# Substitutions in a Nanobody Directed at HPr

The target is an HPr family phosphocarrier protein from Ruminococcus sp.

Target sequence: MVSKKVTLVNAQGFHMRPADDFVNAVKKFPCKVTMMHNGKSVNLMNKMFIIASAIKCGQEVEIICDGPEEEAALAELTGMIENGFGE

Starting nanobody, numbered sequentially along the chain: QVQLVESGGGLVQAGGSLRLSCAASRSNIRILEWGWYRQAPGKQRELVADITIEEGTNYADSVKGRFTIARDNAKNTAYLQMNSLKPEDTAVYYCNAFIKLGSFKELWGQGTQVTVSS

Predicted structure:
Amino acid sequence: MVSKKVTLVNAQGFHMRPADDFVNAVKKFPCKVTMMHNGKSVNLMNKMFIIASAIKCGQEVEIICDGPEEEAALAELTGMIENGFGE
Amino acid sequence: QVQLVESGGGLVQAGGSLRLSCAASRSNIRILEWGWYRQAPGKQRELVADITIEEGTNYADSVKGRFTIARDNAKNTAYLQMNSLKPEDTAVYYCNAFIKLGSFKELWGQGTQVTVSS
Repeated sequence: MVSKKVTLVNAQGFHMRPADDFVNAVKKFPCKVTMMHNGKSVNLMNKMFIIASAIKCGQEVEIICDGPEEEAALAELTGMIENGFGE
Repeated sequence: QVQLVESGGGLVQAGGSLRLSCAASRSNIRILEWGWYRQAPGKQRELVADITIEEGTNYADSVKGRFTIARDNAKNTAYLQMNSLKPEDTAVYYCNAFIKLGSFKELWGQGTQVTVSS
């Protein structure tokens, strides 16, 4: 199990496109992925749940990966957030 | 149930403009985000524009500077102003919304055809 805390840097935060991209990226990995925001887990099955969490620019999340390919998953998923989803 | 209804599509010559509208069938609901997607034959559906509840806007690179998304919260309506249209913009355009009505829900319109002739 590996984890990292990262801060959103794109102006609109986890809006429609980043939420789509993130869910699709999570689905590529065989490990369990958990995202924590304000002490609560965010359901990563559907972009709707990410958007509903209203995670904004400047806010921190923790990404937790547990299982096969956990280090590759952590690197990709946190990299997406750190790079502001290319926005 | 809440439904999204698109309007404003049609046939237009290259360089022309169209304005799409999407209205929610019910007032007094909170719409978190609006999005416009498009799908051309044989292609994957792509996000064209979205607008947040704070009115932050984002666009696909292929439409930046030509398309503008807007929302009217009093009417629960979203708009897509499409200027300088190209044949490549030909697609069915779908509106998409995230709402809270008890639970969170994702809604899709039935689509409106936009055809840009050369």

Every structure here is computed, and every effect comes from comparing predicted interfaces rather than from measurement.

## 1. E33L

It seems from the prediction that the E33L mutant binds less strongly than the current lead, which is the starting nanobody. The substitution replaces an acidic CDR1 side chain with a hydrophobic one. Neither protein is placed reliably on the target, so contacts cannot explain the difference. Glu33 stays.

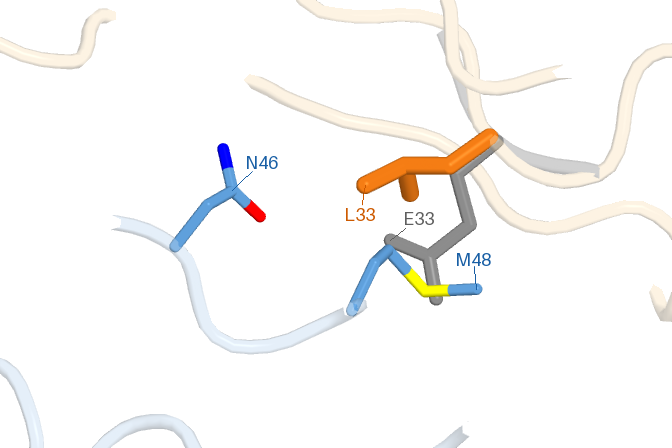
E33L near target Asn46 and Met48, with the earlier binder overlaid on the mutant's pose, the old side chain gray, the new one orange and target residues blue. Throughout, dashed lines are the polar contacts of just the one model drawn; the discussion ignores those that don't recur across predictions.

## 2. D50R

D50R can be called a loser for predicted binding. It reverses a charge in CDR2 and lengthens the side chain, but the docking is uncertain with either residue, and the substitution is dropped.

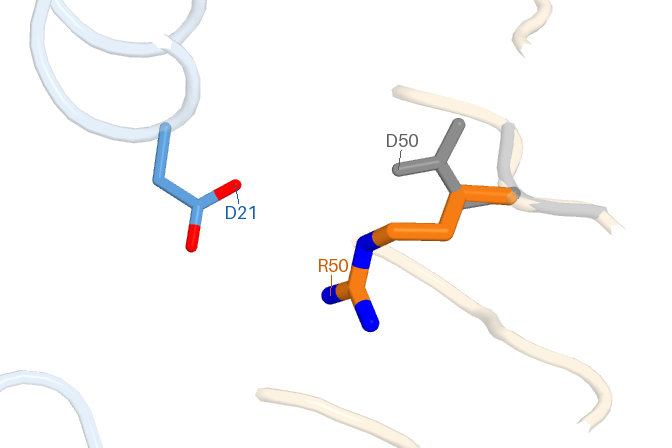
D50R near target Asp21, with the earlier binder overlaid on the mutant's pose.

## 3. D50G

Against the current lead, the D50G mutant loses on predicted affinity. Glycine removes the side chain at the same CDR2 position and loosens the backbone. Again there is no dependable complex to interpret, and Asp50 is retained.

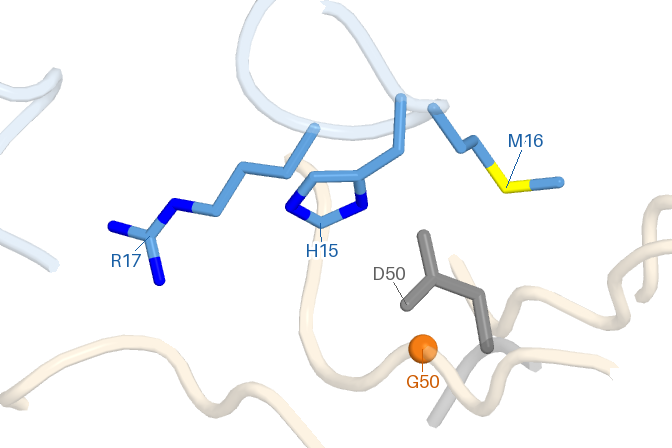
D50G with target His15, Met16 and Arg17.

## 4. G56P

The G56P mutant appears in the prediction to bind more weakly than the current lead. Proline restricts the CDR2 backbone where glycine allows it unusual freedom. With the binding geometry still unresolved, the cause remains open, and the lead is unchanged.

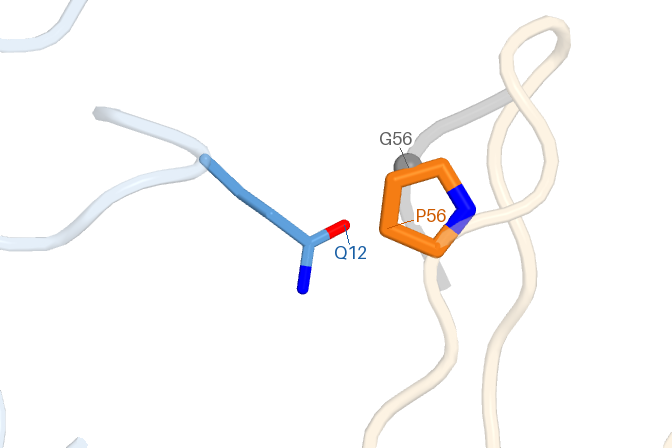
G56P with target Gln12.

## 5. T52A+N96T

T52A+N96T counts as a loss for predicted binding. One substitution removes a hydroxyl from CDR2, and the other trades an amide in CDR3 for a shorter, branched side chain. The mutant finds no reliable placement, and the two effects cannot be separated. Neither substitution is kept.

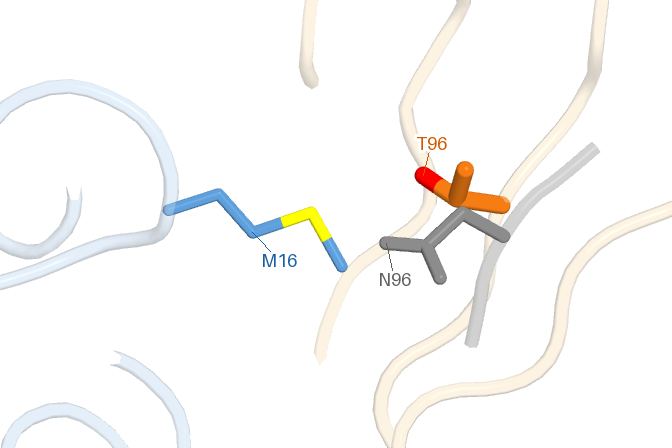
N96T with target Met16.

## 6. N58S

Set against the current lead, the N58S mutant wins on predicted affinity by a wide margin. With Asn58 in CDR2, the nanobody has no well-defined position on the target. With Ser58 it acquires one, and the serine packs against target Arg17.

Serine is still polar but takes up less room, so it may let the long arginine side chain settle against the nanobody. This is an inference, since there is no trustworthy earlier complex for comparison. The mutant becomes the current lead.

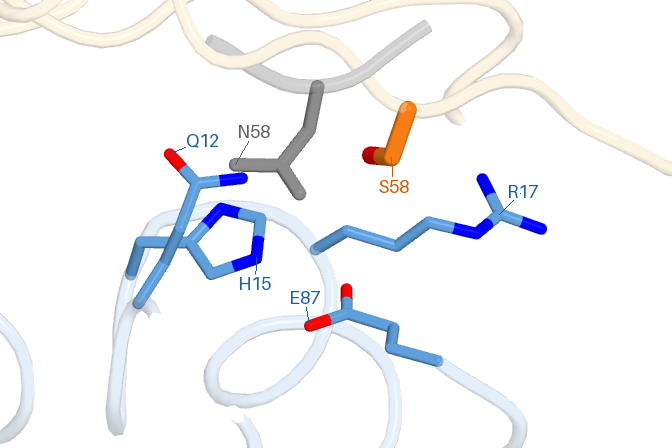
N58S with target Gln12, His15, Arg17 and Glu87.

## 7. G56F+K105Q

The G56F+K105Q mutant seems, as modelled, to bind more strongly than the current lead. In CDR2, Gly56 only grazes target Gln12, whereas Phe56 packs against Gln12, His15 and Glu87, all in target loops. In CDR3, Lys105 and its uncharged replacement both make only marginal contact with target Met48.

An aromatic ring offers a broad face to histidine and to the carbon portions of polar side chains, which makes the added packing a plausible explanation. Neither substitution is tested alone, however, so the gain belongs to the pair. Both are carried forward.

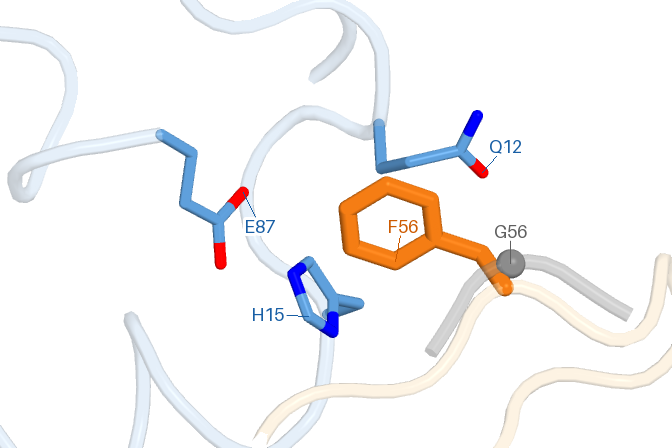
G56F with target Gln12, His15 and Glu87.

## 8. G35A

G35A is a clear loser for predicted binding, falling far below the current lead. Gly35 in CDR1 lies just within reach of target Met16, and the methyl group of Ala35 packs against it. Elsewhere, though, nanobody Leu47 loses its packing on Met16 and its backbone hydrogen bond to target Arg17, while nanobody Asp50 stops packing on Arg17.

The methyl group probably occupies space that Met16 needs, shifting the target helix away from its other partners. A new contact can cost more than it contributes. Gly35 stays.

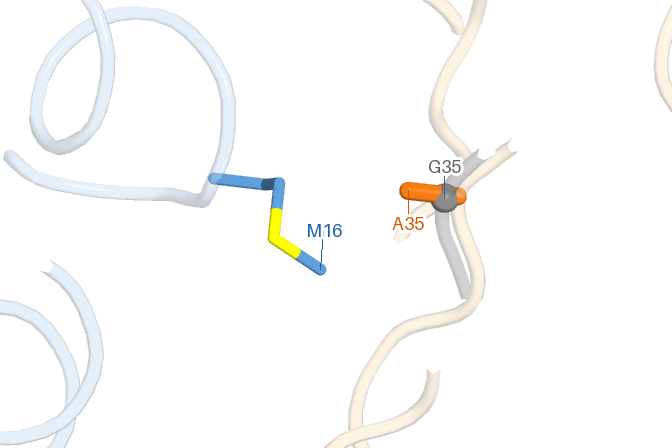
G35A with target Met16.

## 9. G35D

Compared with the current lead, the G35D mutant loses heavily on predicted affinity. The light touch of Gly35 on target Met16 gives way to a complex that can no longer be modelled reliably. Aspartate adds both volume and charge beside a hydrophobic side chain, and either could obstruct docking. It is not kept.

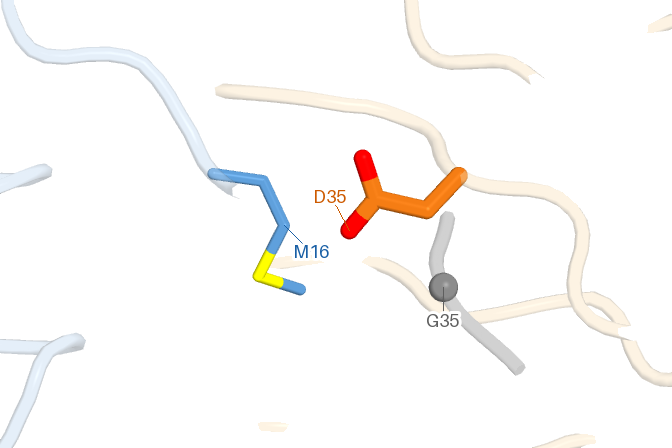
G35D with target Met16.

## 10. G35M

The prediction suggests that the G35M mutant binds far less strongly than the current lead. Methionine should be chemically compatible with target Met16, yet the defined binding geometry disappears here too. Small, charged and hydrophobic replacements all do badly, which points to lack of space as the common cause. The lead keeps its glycine.

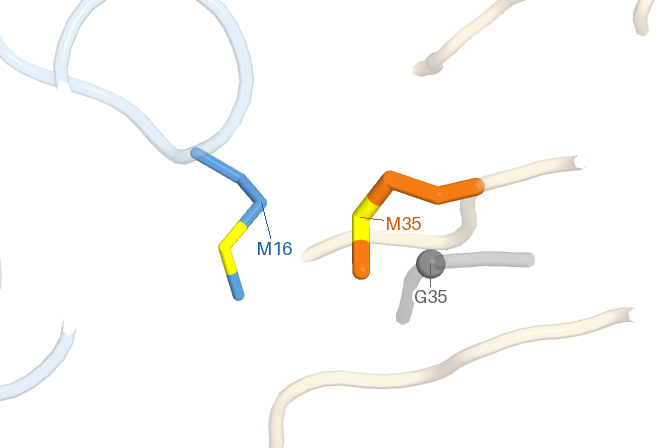
G35M with target Met16.

## 11. E33L

E33L, now made in the current lead, ranks as a large loss for predicted binding. In this background, nanobody Glu33 packs on target His15 and Met16 and forms a hydrogen bond to the Met16 backbone. With Leu33, the placement of the whole nanobody becomes uncertain.

Leucine can supply packing, but its side chain cannot accept a hydrogen bond. The carboxylate probably helps fix the target backbone in position, and Glu33 is retained.

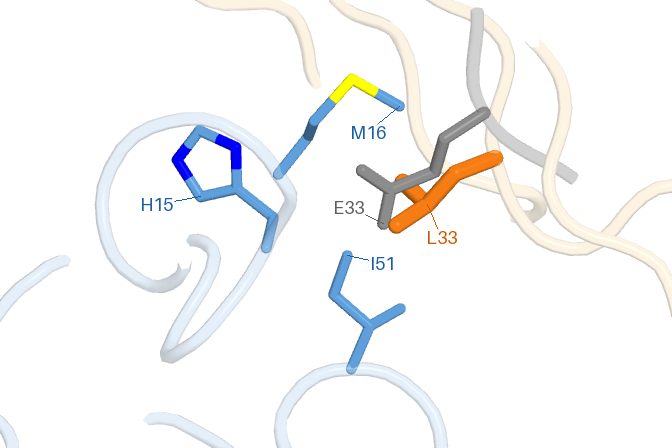
E33L with target His15, Met16 and Ile51.

## 12. D50Y

Against the current lead, the D50Y mutant loses badly on predicted affinity. Asp50 in CDR2 hydrogen-bonds to target His15, packs on Met16 and Arg17, and forms a salt bridge with Arg17. The tyrosine mutant has no dependable docking arrangement.

Tyrosine removes the negative charge and adds a large ring at a closely fitted site. Arginine and glycine also fare worse here in the starting nanobody, consistent with a need for a short acidic side chain. Asp50 stays.

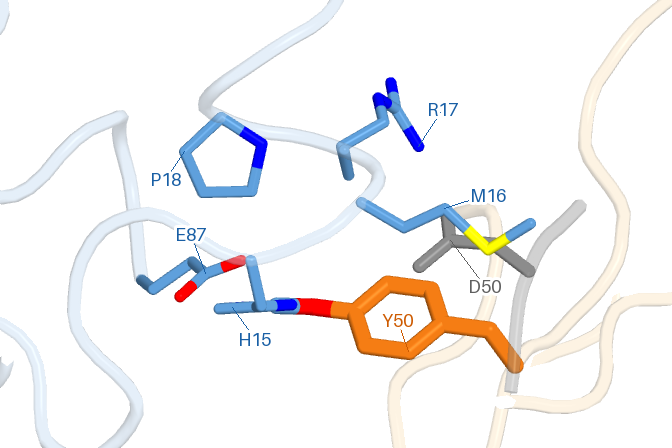
D50Y with target His15, Met16, Arg17, Pro18 and Glu87.

## 13. Y59V

It seems that the Y59V mutant binds about as strongly as the current lead in the model. Tyr59 in CDR2 only brushes target Arg17, and valine does the same. The aromatic ring apparently contributes little to the interface, and the lead is unchanged.

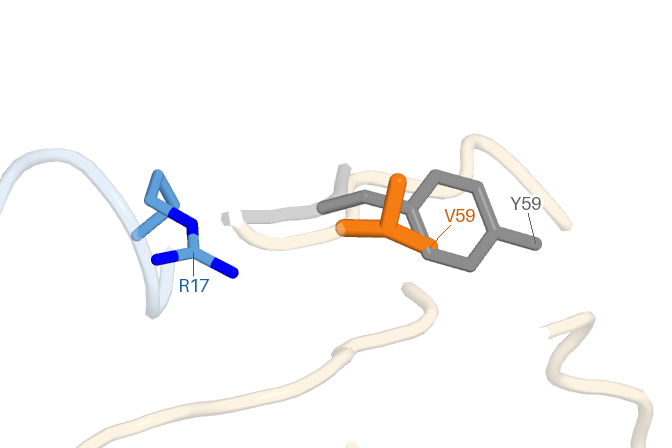
Y59V with target Arg17.

## 14. E33S

E33S can be called a heavy loser for predicted binding. Where nanobody Glu33 packs on target His15 and Met16 and bonds to the Met16 backbone, Ser33 hardly reaches Met16. Other contacts go too: the Leu47 backbone hydrogen bond to target Arg17, Asp50 packing on Arg17, and Phe56 packing on target Glu87.

Serine is polar but short, while leucine is larger but nonpolar. Together they suggest that this position needs both reach and a hydrogen-bond acceptor. Glutamate provides both and remains.

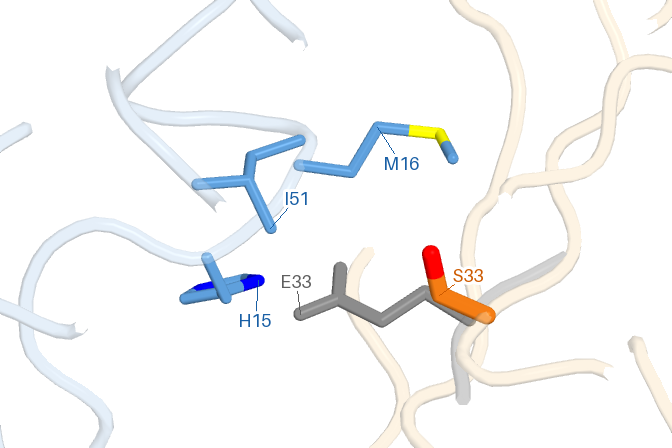
E33S with target His15, Met16 and Ile51.

## 15. Y59E

Beside the current lead, the Y59E mutant ties on predicted affinity. An acidic residue near target Arg17 might form a salt bridge, but nanobody Glu59 makes only the same glancing contact as tyrosine. Opposite charges also need suitable geometry to pair. The substitution is not adopted.

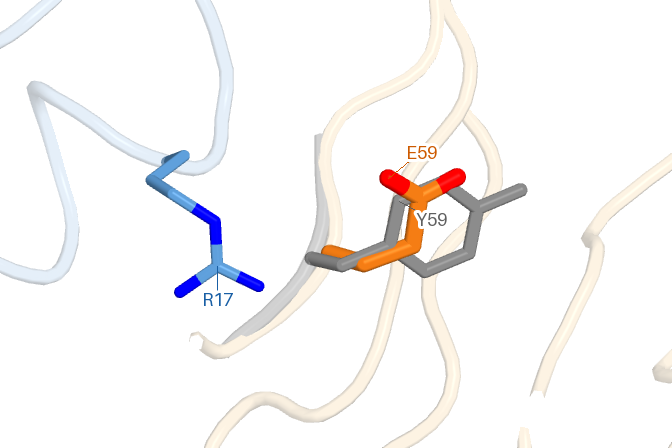
Y59E with target Arg17.

## 16. Y59H

The Y59H mutant is expected to bind about as well as the current lead. Histidine, like tyrosine, merely skims target Arg17. Hydrophobic, acidic and polar aromatic replacements all behave alike, suggesting that this CDR2 side chain is peripheral to the interface. Tyr59 stays.

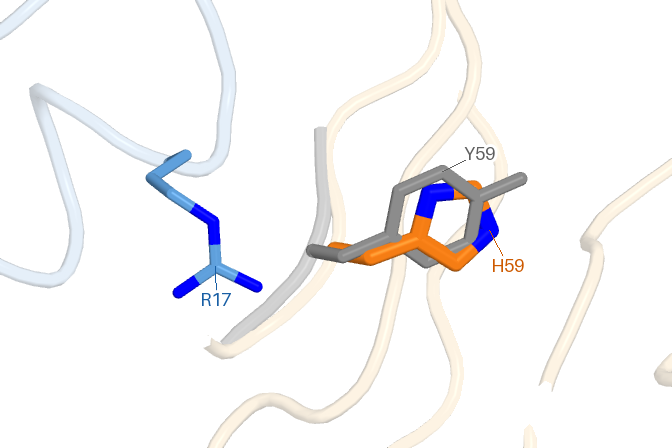
Y59H with target Arg17.

## 17. F98I

F98I counts as a winner for predicted binding. Phe98 in CDR3 packs on Met48, Ile51 and Ala52, a hydrophobic patch on a target helix. Ile98 keeps Met48 and Ile51 but gives up Ala52, and nanobody Phe56 no longer packs on target Glu87.

These losses do not explain the improvement. The smaller, branched side chain may simply fit the patch more comfortably while preserving its hydrophobic character. The mutant becomes the current lead.

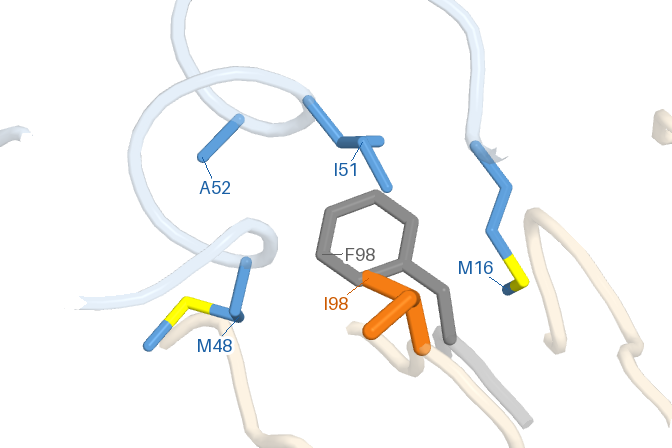
F98I with target Met16, Met48, Ile51 and Ala52.

## The resulting design

The best design overall is G56F+N58S+F98I+K105Q. It is predicted to bind far better than the starting nanobody, and its interface is modelled with confidence.

Final sequence: QVQLVESGGGLVQAGGSLRLSCAASRSNIRILEWGWYRQAPGKQRELVADITIEEFTSYADSVKGRFTIARDNAKNTAYLQMNSLKPEDTAVYYCNAIIKLGSFQELWGQGTQVTVSS

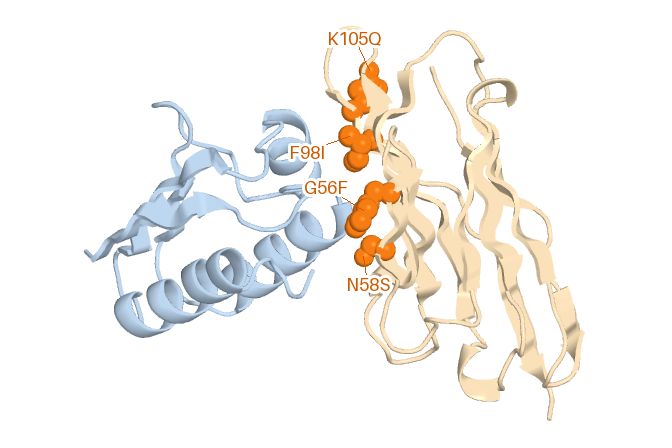
The whole final complex, with the target pale blue, the nanobody pale orange and side chains that differ from the start shown as orange spheres.

## What this target wants from a binder

The predictions favor a close, partly acidic fit around target His15, Met16 and Arg17. Nanobody Glu33 reaches the Met16 backbone, while Asp50 bonds to His15 and pairs with Arg17. Glycine at position 35 appears to leave room for Met16, and a small serine at 58 suits Arg17. Around this center, Thr52 packs on target His15, and Phe56, favored together with Gln105, covers Gln12 and His15.

The nanobody framework also participates in the model, although these positions are not varied. Leu47 packs on target Met16, Arg17 and Asp20, and the backbones of Leu47 and Val48 hydrogen-bond to Arg17. Tyr37 bonds to target Asp20 and Lys47.

In CDR3, the predictions favor isoleucine over phenylalanine at position 98, against target Met48 and Ile51, with nanobody Phe104 covering Ala52. Polar partners border this patch: nanobody Asn96 bonds to target Lys47, and Glu106 forms a salt bridge with Lys47 and a hydrogen bond with Asn46.

The predictions disfavor replacing either acid at nanobody positions 33 and 50, or adding a side chain at 35. Position 59 tolerates varied chemistry but shows no gain. Overall, they favor side chains that fit the available space and preserve the hydrogen bonds around Met16 and Arg17, even over those that add a contact.